Much of this site on 2-amino-4-hydroxy-6-hydroxymethyldihydropteridine pyrophosphokinase is a patchwork of exposed hydrophobic side chains and arginines. A binder has to cover the greasy parts while leaving the nearby charges either paired or in contact with water.

Target sequence: MTETLLAAIGIGANLDGPARQVRNALAALNAMPYSRLIAASSLYGNPPMGPSDQPDYINAVALVETRLRANSLLTELQTVEFRQGRRRGGLRWGARTVDLDLLCYGTHVINTARLTVPHPGIGERAFVVLPLREIAPALEIPGLGPVAQLAARFDASTLVPVDGR

The starting design, a 90-residue minibinder: QPFPEPEISEEEYEEKARLFEELYEQFEEKLEASGNKNYKEILEQFFKVADANGIDLEESKEELEEEFKEMEEDDGSDIRAVLYYYFIYN

Modelled complex:
């Protein structure tokens, strides 16, 4: 275990009731061992970046207070992804119902084969930065600066808050 | 503010997590060397090595084999997460 620190988690879903999948993932984040959900953004609608026949994404970000080492936290996130899809039956393995990304792990900079933190996509993804600004505008991202400054580069109208509470 | 407390102690969790990282590296090497073939035989070896290190996966064996059968085309992160879950929590 490590000292308690704050991790930022990116959440995305586009299948099988995506708003519900995001809310279920948030509950699972709060249930991880030696971890606790501190804050969660609103849910935002986001057009898919991949093939045009995919449904729209619902995105959110979360802040989690944790004592887990970075590798353990990453693997726990992966177990949430696996188990959440699994509990639905018929689409256990063929369709991932939620994506969880480790965005930041305290002030650490990690570059290993399995883990890059801060996540390499943060600075270019409105669907990460704008929800992060909502809950943590003063958060310093190593190498990128405070979230509020980063968010100023994005047009907030590209994300639509969703009624999914 | 209290954290959720799992059924296993923090010390036991840390010990199992470190052991898993070590044993999974060996499993991953064998699987890659086989071209992701013979996963059942390689998984059986993983169960034996885990048991030799005090981690009894026998009750989880059938469920793990079913899950791997359904995942045989998937990326390695799903395999890791599945083995980790049963390794740590049974």
């Amino acid at each position: 275990m490590t000292e308690t620190l704050l991790a930022a988690i990116g959440i995305g879903a586009n299948l099988d009731g995506p708003a519900r999948q995001v809310r279920n993932a948030l509950a699972a984040l709060n249930a991880m061992p030696y971890s606790r959900l501190i804050a969660a953004s609103s849910l935002y609608g986001n057009p898919p970046m991949g093939p045009s026949d995919q449904p729209d994404y619902i995105n959110a970000v979360a802040l989690v207070e944790t004592r887990l080492r970075a590798n353990s936290l990453l693997t726990e996130l992966q177990t949430v992804e696996f188990r959440q899809g699994r509990r639905r039956g018929g689409l256990r393995w063929g369709a991932r119902t939620v994506d969880l990304d480790l965005l930041c792990y305290g002030t650490h900079v990690i570059n290993t084969a399995r883990l890059t933190v801060p996540h390499p996509g943060i600075g270019e993804r409105a669907f990460v930065v704008l929800p992060l600004r909502e809950i943590a505008p003063a958060l310093e991202i190593p190498g990128l600066g405070p979230v509020a400054q980063l968010a100023a580069r994005f047009d907030a109208s590209t994300l639509v808050p969703v009624d999914g509470r | 503010q209290p954290f959720p407390e799992p059924e296993i102690s923090e010390e036991e969790y840390e010990e199992k997590a470190r052991l898993f990282e070590e044993l999974y590296e060996q499993f991953e090497e064998k699987l890659e060397a086989s071209g992701n073939k013979n996963y059942k035989e390689i998984l059986e070896q993983f169960f034996k090595v885990a048991d030799a290190n005090g981690i009894d996966l026998e009750e989880s064996k059938e469920e793990l084999e079913e899950e791997f059968k359904e995942m045989e085309e998937d990326d390695g992160s799903d395999i890791r997460a599945v083995l980790y879950y049963y390794f740590i929590y049974n």

Each trial made one replacement in the template, meaning the best design so far. All structures and binding outcomes were predicted computationally, and none was measured in an experiment.

## Trial 1: M71Y

M71Y, in the binder's third helix, gave an equally good predicted binder and was not kept. The methionine had only grazed the target's F82, and the larger tyrosine found no lasting partner. Elsewhere, the salt bridge from binder E28 to target R114 disappeared.

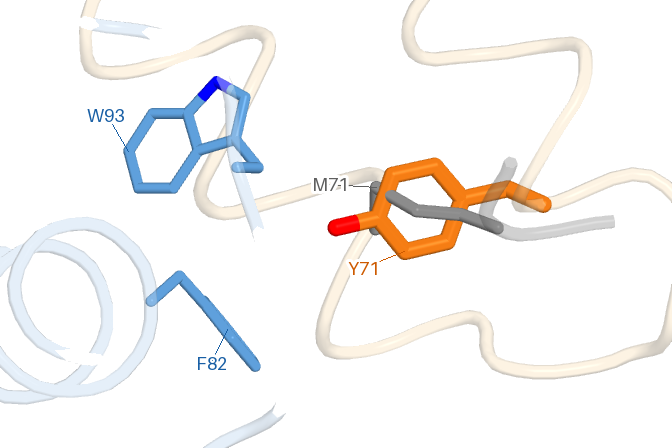
M71Y near target F82 and W93, with the old side chain in gray, the new one in orange and target residues in blue. Here and below, any dashes link polar atoms that lie close in one sampled model; the description keeps to bonds found in a majority of the models.

## Trial 2: P4S

With P4S, in the binder's opening loop, the design was neither a better nor a poorer predicted binder. Proline had skimmed target residues N30 through S35. Serine rested against target A31 and hydrogen-bonded to the backbone of N30, while its own backbone paired with those of Y34 and S35. Binder E28 lost its salt bridge. The new bonds may have been offset by a more flexible loop, and the template kept proline.

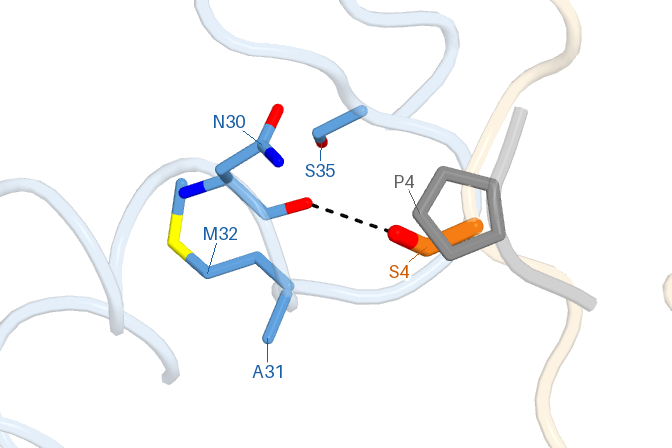
P4S beside target N30, A31, M32 and S35.

## Trial 3: E28Y

The first-helix replacement E28Y produced a comparable predicted binder, so the template stood. It removed the salt bridge to target R114 and put no stable contact in its place. That ion pair probably contributed little, as is common when water competes for both charges.

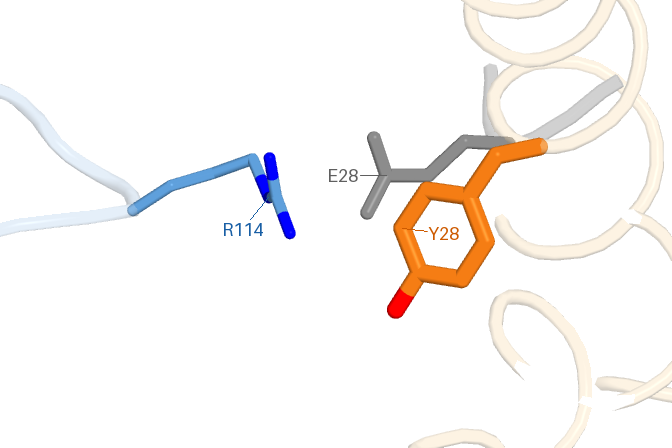
E28Y and target R114.

## Trial 4: D78G

D78G, in the fourth helix, left predicted binding about level and was set aside. Glycine could not keep the aspartate's salt bridge to target R96, but binder S77 hydrogen-bonded to that arginine, perhaps compensating. Binder E21 also settled against target N71, while binder Y89 lost its packing against target E76.

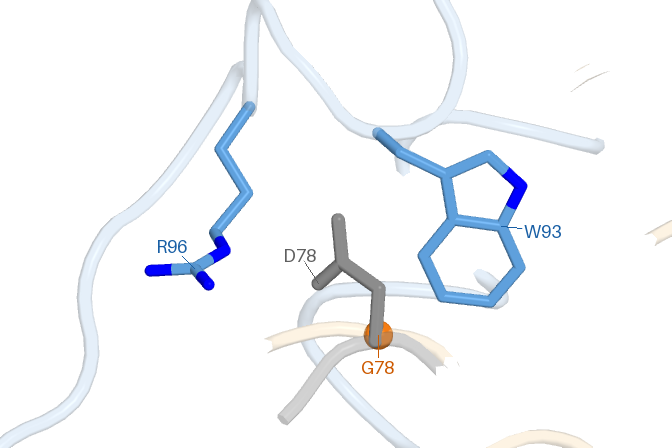
D78G with target W93 and R96.

## Trial 5: Y13H

Y13H, in the first helix, made a far poorer predicted binder and was discarded. The tyrosine had nestled among target M1, P33, Y34 and L68 and hydrogen-bonded to E76. With histidine, the complex could not be modelled reliably. A smaller, more polar ring plausibly suited this hydrophobic patch badly.

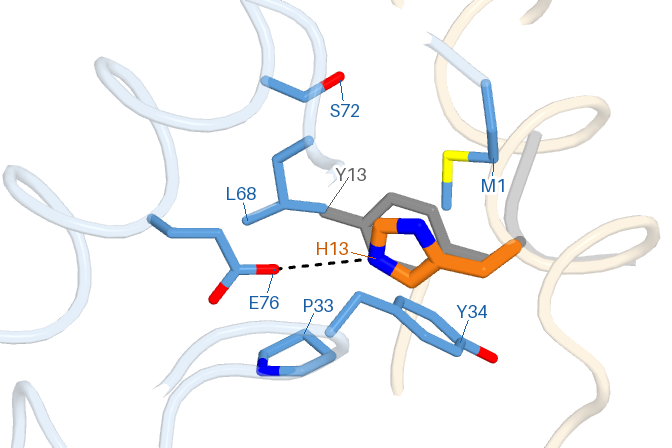
Y13H among target M1, P33, Y34, L68 and E76.

## Trial 6: Y13F

At the same position, Y13F yielded about as good a predicted binder as the template, which stayed unchanged. Phenylalanine preserved the packing against target M1, P33, Y34 and L68 but gave up the hydrogen bond to E76. Binder Y89 also stopped leaning on that glutamate. The ring at position 13 therefore seemed to matter much more than its hydroxyl.

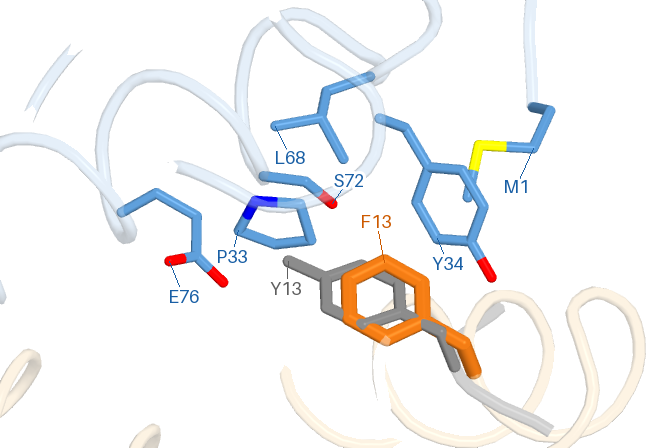
Y13F among target M1, P33, Y34, L68 and E76.

## Trial 7: R18E

Reversing a first-helix charge with R18E made no real difference to predicted binding, and arginine stayed. The replacement took a positive charge away from target R69, but the new glutamate formed no persistent contact, and binder E21 lost its salt bridge to R69. These effects may have cancelled. Farther off, binder D78 came to rest on target W93.

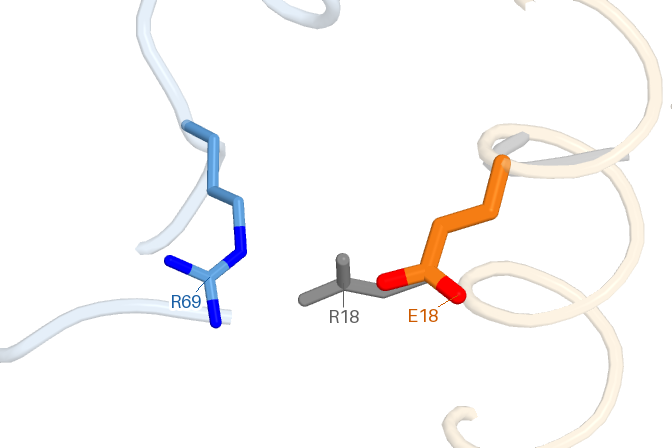
R18E and target R69.

## Trial 8: D75Q

The loop replacement D75Q gave a similar predicted binder and was not adopted. Neither side chain engaged the target consistently, so there was probably little to gain or lose. Binder E28's salt bridge dropped out again without evident cost.

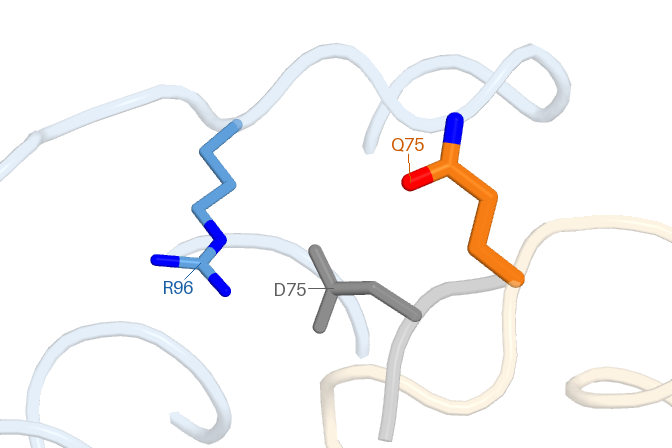
D75Q and target R96.

## Trial 9: E10R

E10R, in the first helix, resulted in a poorer predicted binder, so glutamate remained. E10 had lain against target M1 and Y34 and formed a salt bridge with R67. Arginine kept the packing and backbone hydrogen bond to Y34, but left M1 and lay against R67, placing two positive charges together. Turning attraction into repulsion was the likely cause, although other contacts shifted too, including the loss of binder E14's hydrogen bond to target M1.

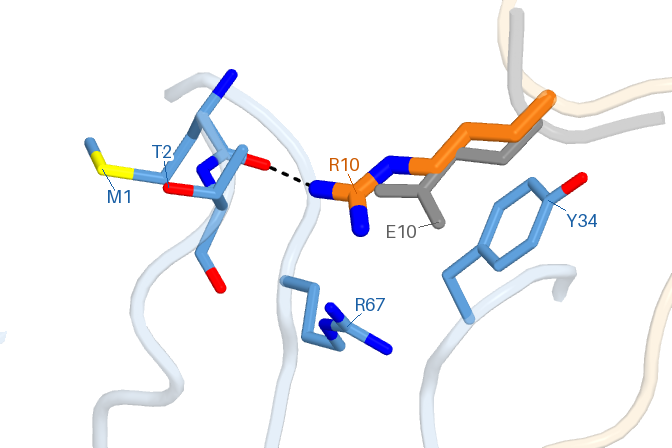
E10R with target M1, T2, Y34 and R67.

## Trial 10: A17P

After A17P, the design was a much poorer predicted binder and was dropped. Alanine had only brushed target R69 and S72, and the proline variant had no dependable bound arrangement. Proline lacks the backbone hydrogen that a helix needs, so it may have distorted the first helix, which presents binder E10, Y13 and E14.

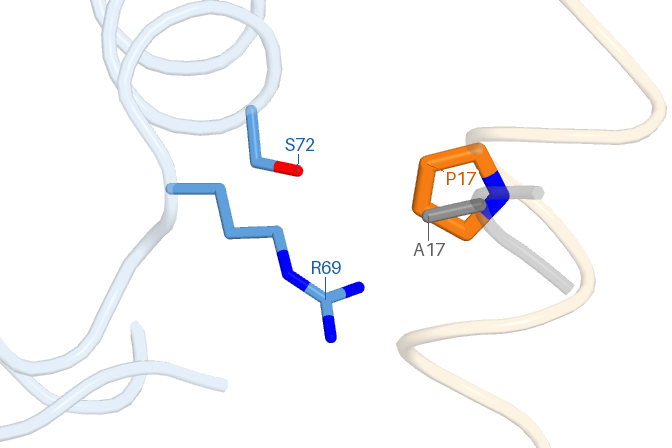
A17P near target R69 and S72.

## Trial 11: Y13W

Y13W gave a far poorer predicted binder, and the template retained tyrosine. No trustworthy placement on the target emerged, so the new contacts were unknown. Since phenylalanine was tolerated and histidine was not, the space among target M1, P33, Y34 and L68 seemed to suit a six-membered ring, with tryptophan probably too bulky.

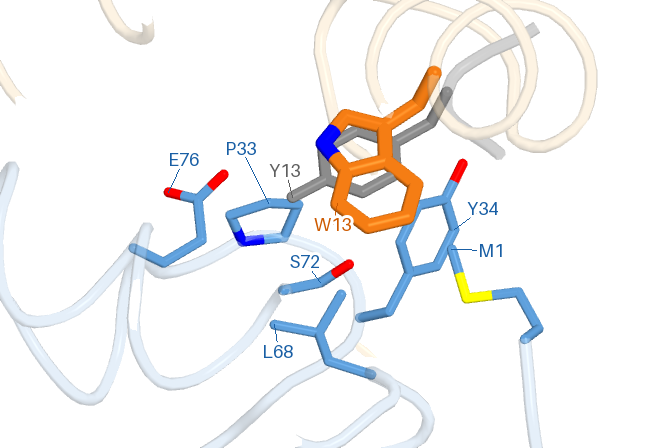
Y13W among target M1, P33, Y34, L68 and E76.

## Trial 12: E63Q

Neutralizing a third-helix charge with E63Q left an equivalent predicted binder, and the template was unaltered. Neither glutamate nor glutamine held a contact with the target, consistent with a position outside the working interface.

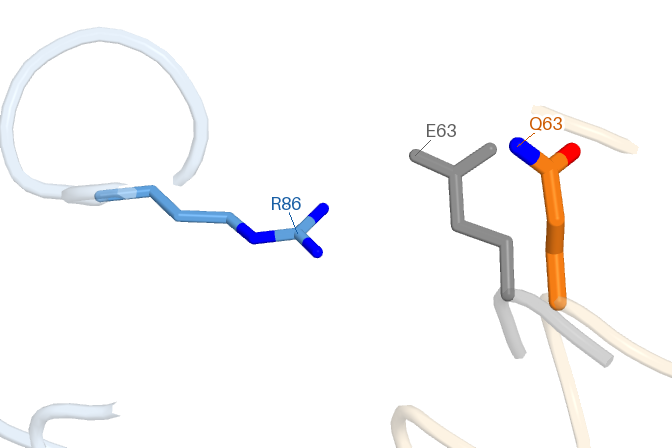
E63Q and target R86.

## Trial 13: Y89W

Y89W, near the end of the fourth helix, made the design a poorer predicted binder and was rejected. Tyrosine had packed against target E76 and hydrogen-bonded to it. Tryptophan instead lay on target P33, while binder P6 lost its own contact with P33 and binder E28 lost its salt bridge. The larger ring may have both abandoned a useful partner and crowded the opening loop.

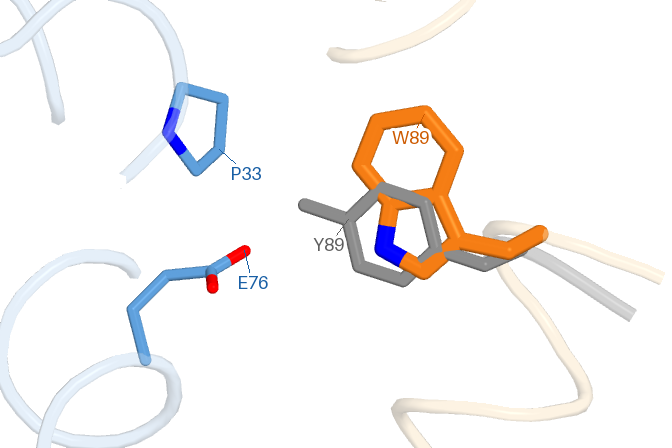
Y89W with target P33 and E76.

## Trial 14: S77L

With S77L, in the loop before the fourth helix, predicted binding held roughly steady, so serine stayed. Serine had made only glancing contact with target R96, whereas leucine covered target F82 and W93. Binder Y86 gained a hydrogen bond to W93, but binder D78 lost its salt bridge to R96. The exchange apparently came out even.

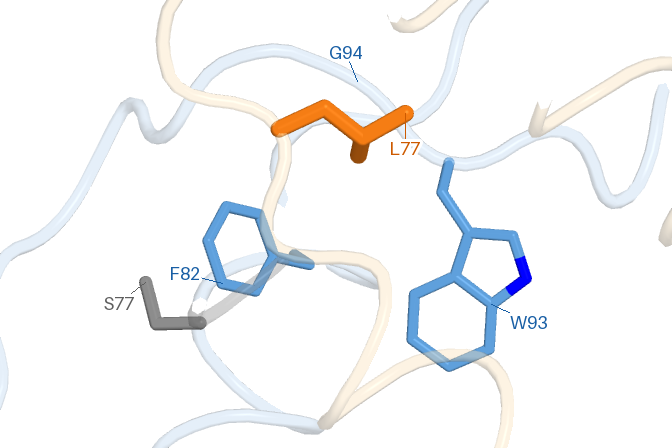
S77L near target F82, W93 and G94, with the old binder laid onto the new pose.

## Trial 15: E5K

E5K, in the opening loop, produced a better predicted binder and became the template. Glutamate had no regular partner, lysine merely grazed target Y34, and binder E21 lost its salt bridge to target R69. These contacts did not explain the gain.

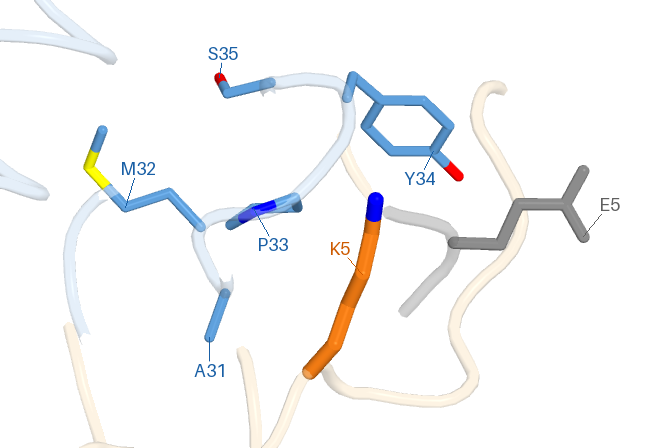
E5K beside target A31 through S35, with the old binder laid onto the new pose.

## Trial 16: Y84W

Added to the template carrying K5, the fourth-helix replacement Y84W gave a better predicted binder and was kept. In that template, tyrosine had rested on target T75 alone. Tryptophan spread across target S72, T75 and T79 and hydrogen-bonded to E76. Its broad ring probably helped by spanning successive turns of the target helix while offering an NH group to the glutamate.

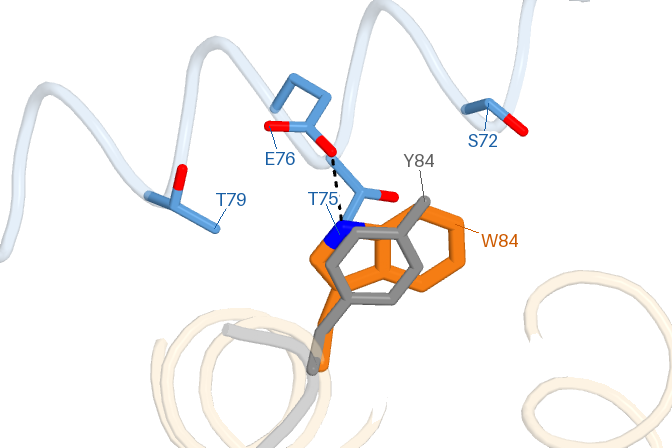
Y84W with target S72, T75, E76 and T79.

## What this target wants

The best design combined E5K and Y84W and was a far better predicted binder than the start, with a confidently modelled interface.

Final sequence: QPFPKPEISEEEYEEKARLFEELYEQFEEKLEASGNKNYKEILEQFFKVADANGIDLEESKEELEEEFKEMEEDDGSDIRAVLWYYFIYN

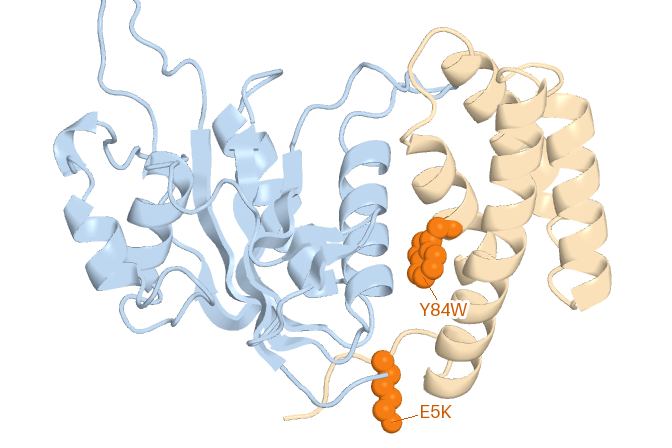
The whole final complex, with the target in pale blue, the binder in pale orange and the E5K and Y84W side chains as orange spheres.

The predictions favored a binder that gripped two neighboring regions. Around target M1, P33 and Y34, binder F3, P6, E10, Y13 and E14 carried the packing. Position 13 needed a tyrosine or phenylalanine ring, and position 10 did better with glutamate than arginine opposite target R67. Lysine was preferred to glutamate at position 5, for unclear reasons.

Along the target helix from S72 to R83, binder A81, V82, W84, Y85 and Y89 supplied a largely hydrophobic face. Here the predictions favored aromatic side chains that could also hydrogen-bond to target E76: tryptophan at 84 and tyrosine at 89.

They argued against histidine or tryptophan at binder position 13, arginine at 10, proline at 17 and tryptophan at 89. The outlying salt bridges from binder E28 and D78 could each be given up with little predicted effect.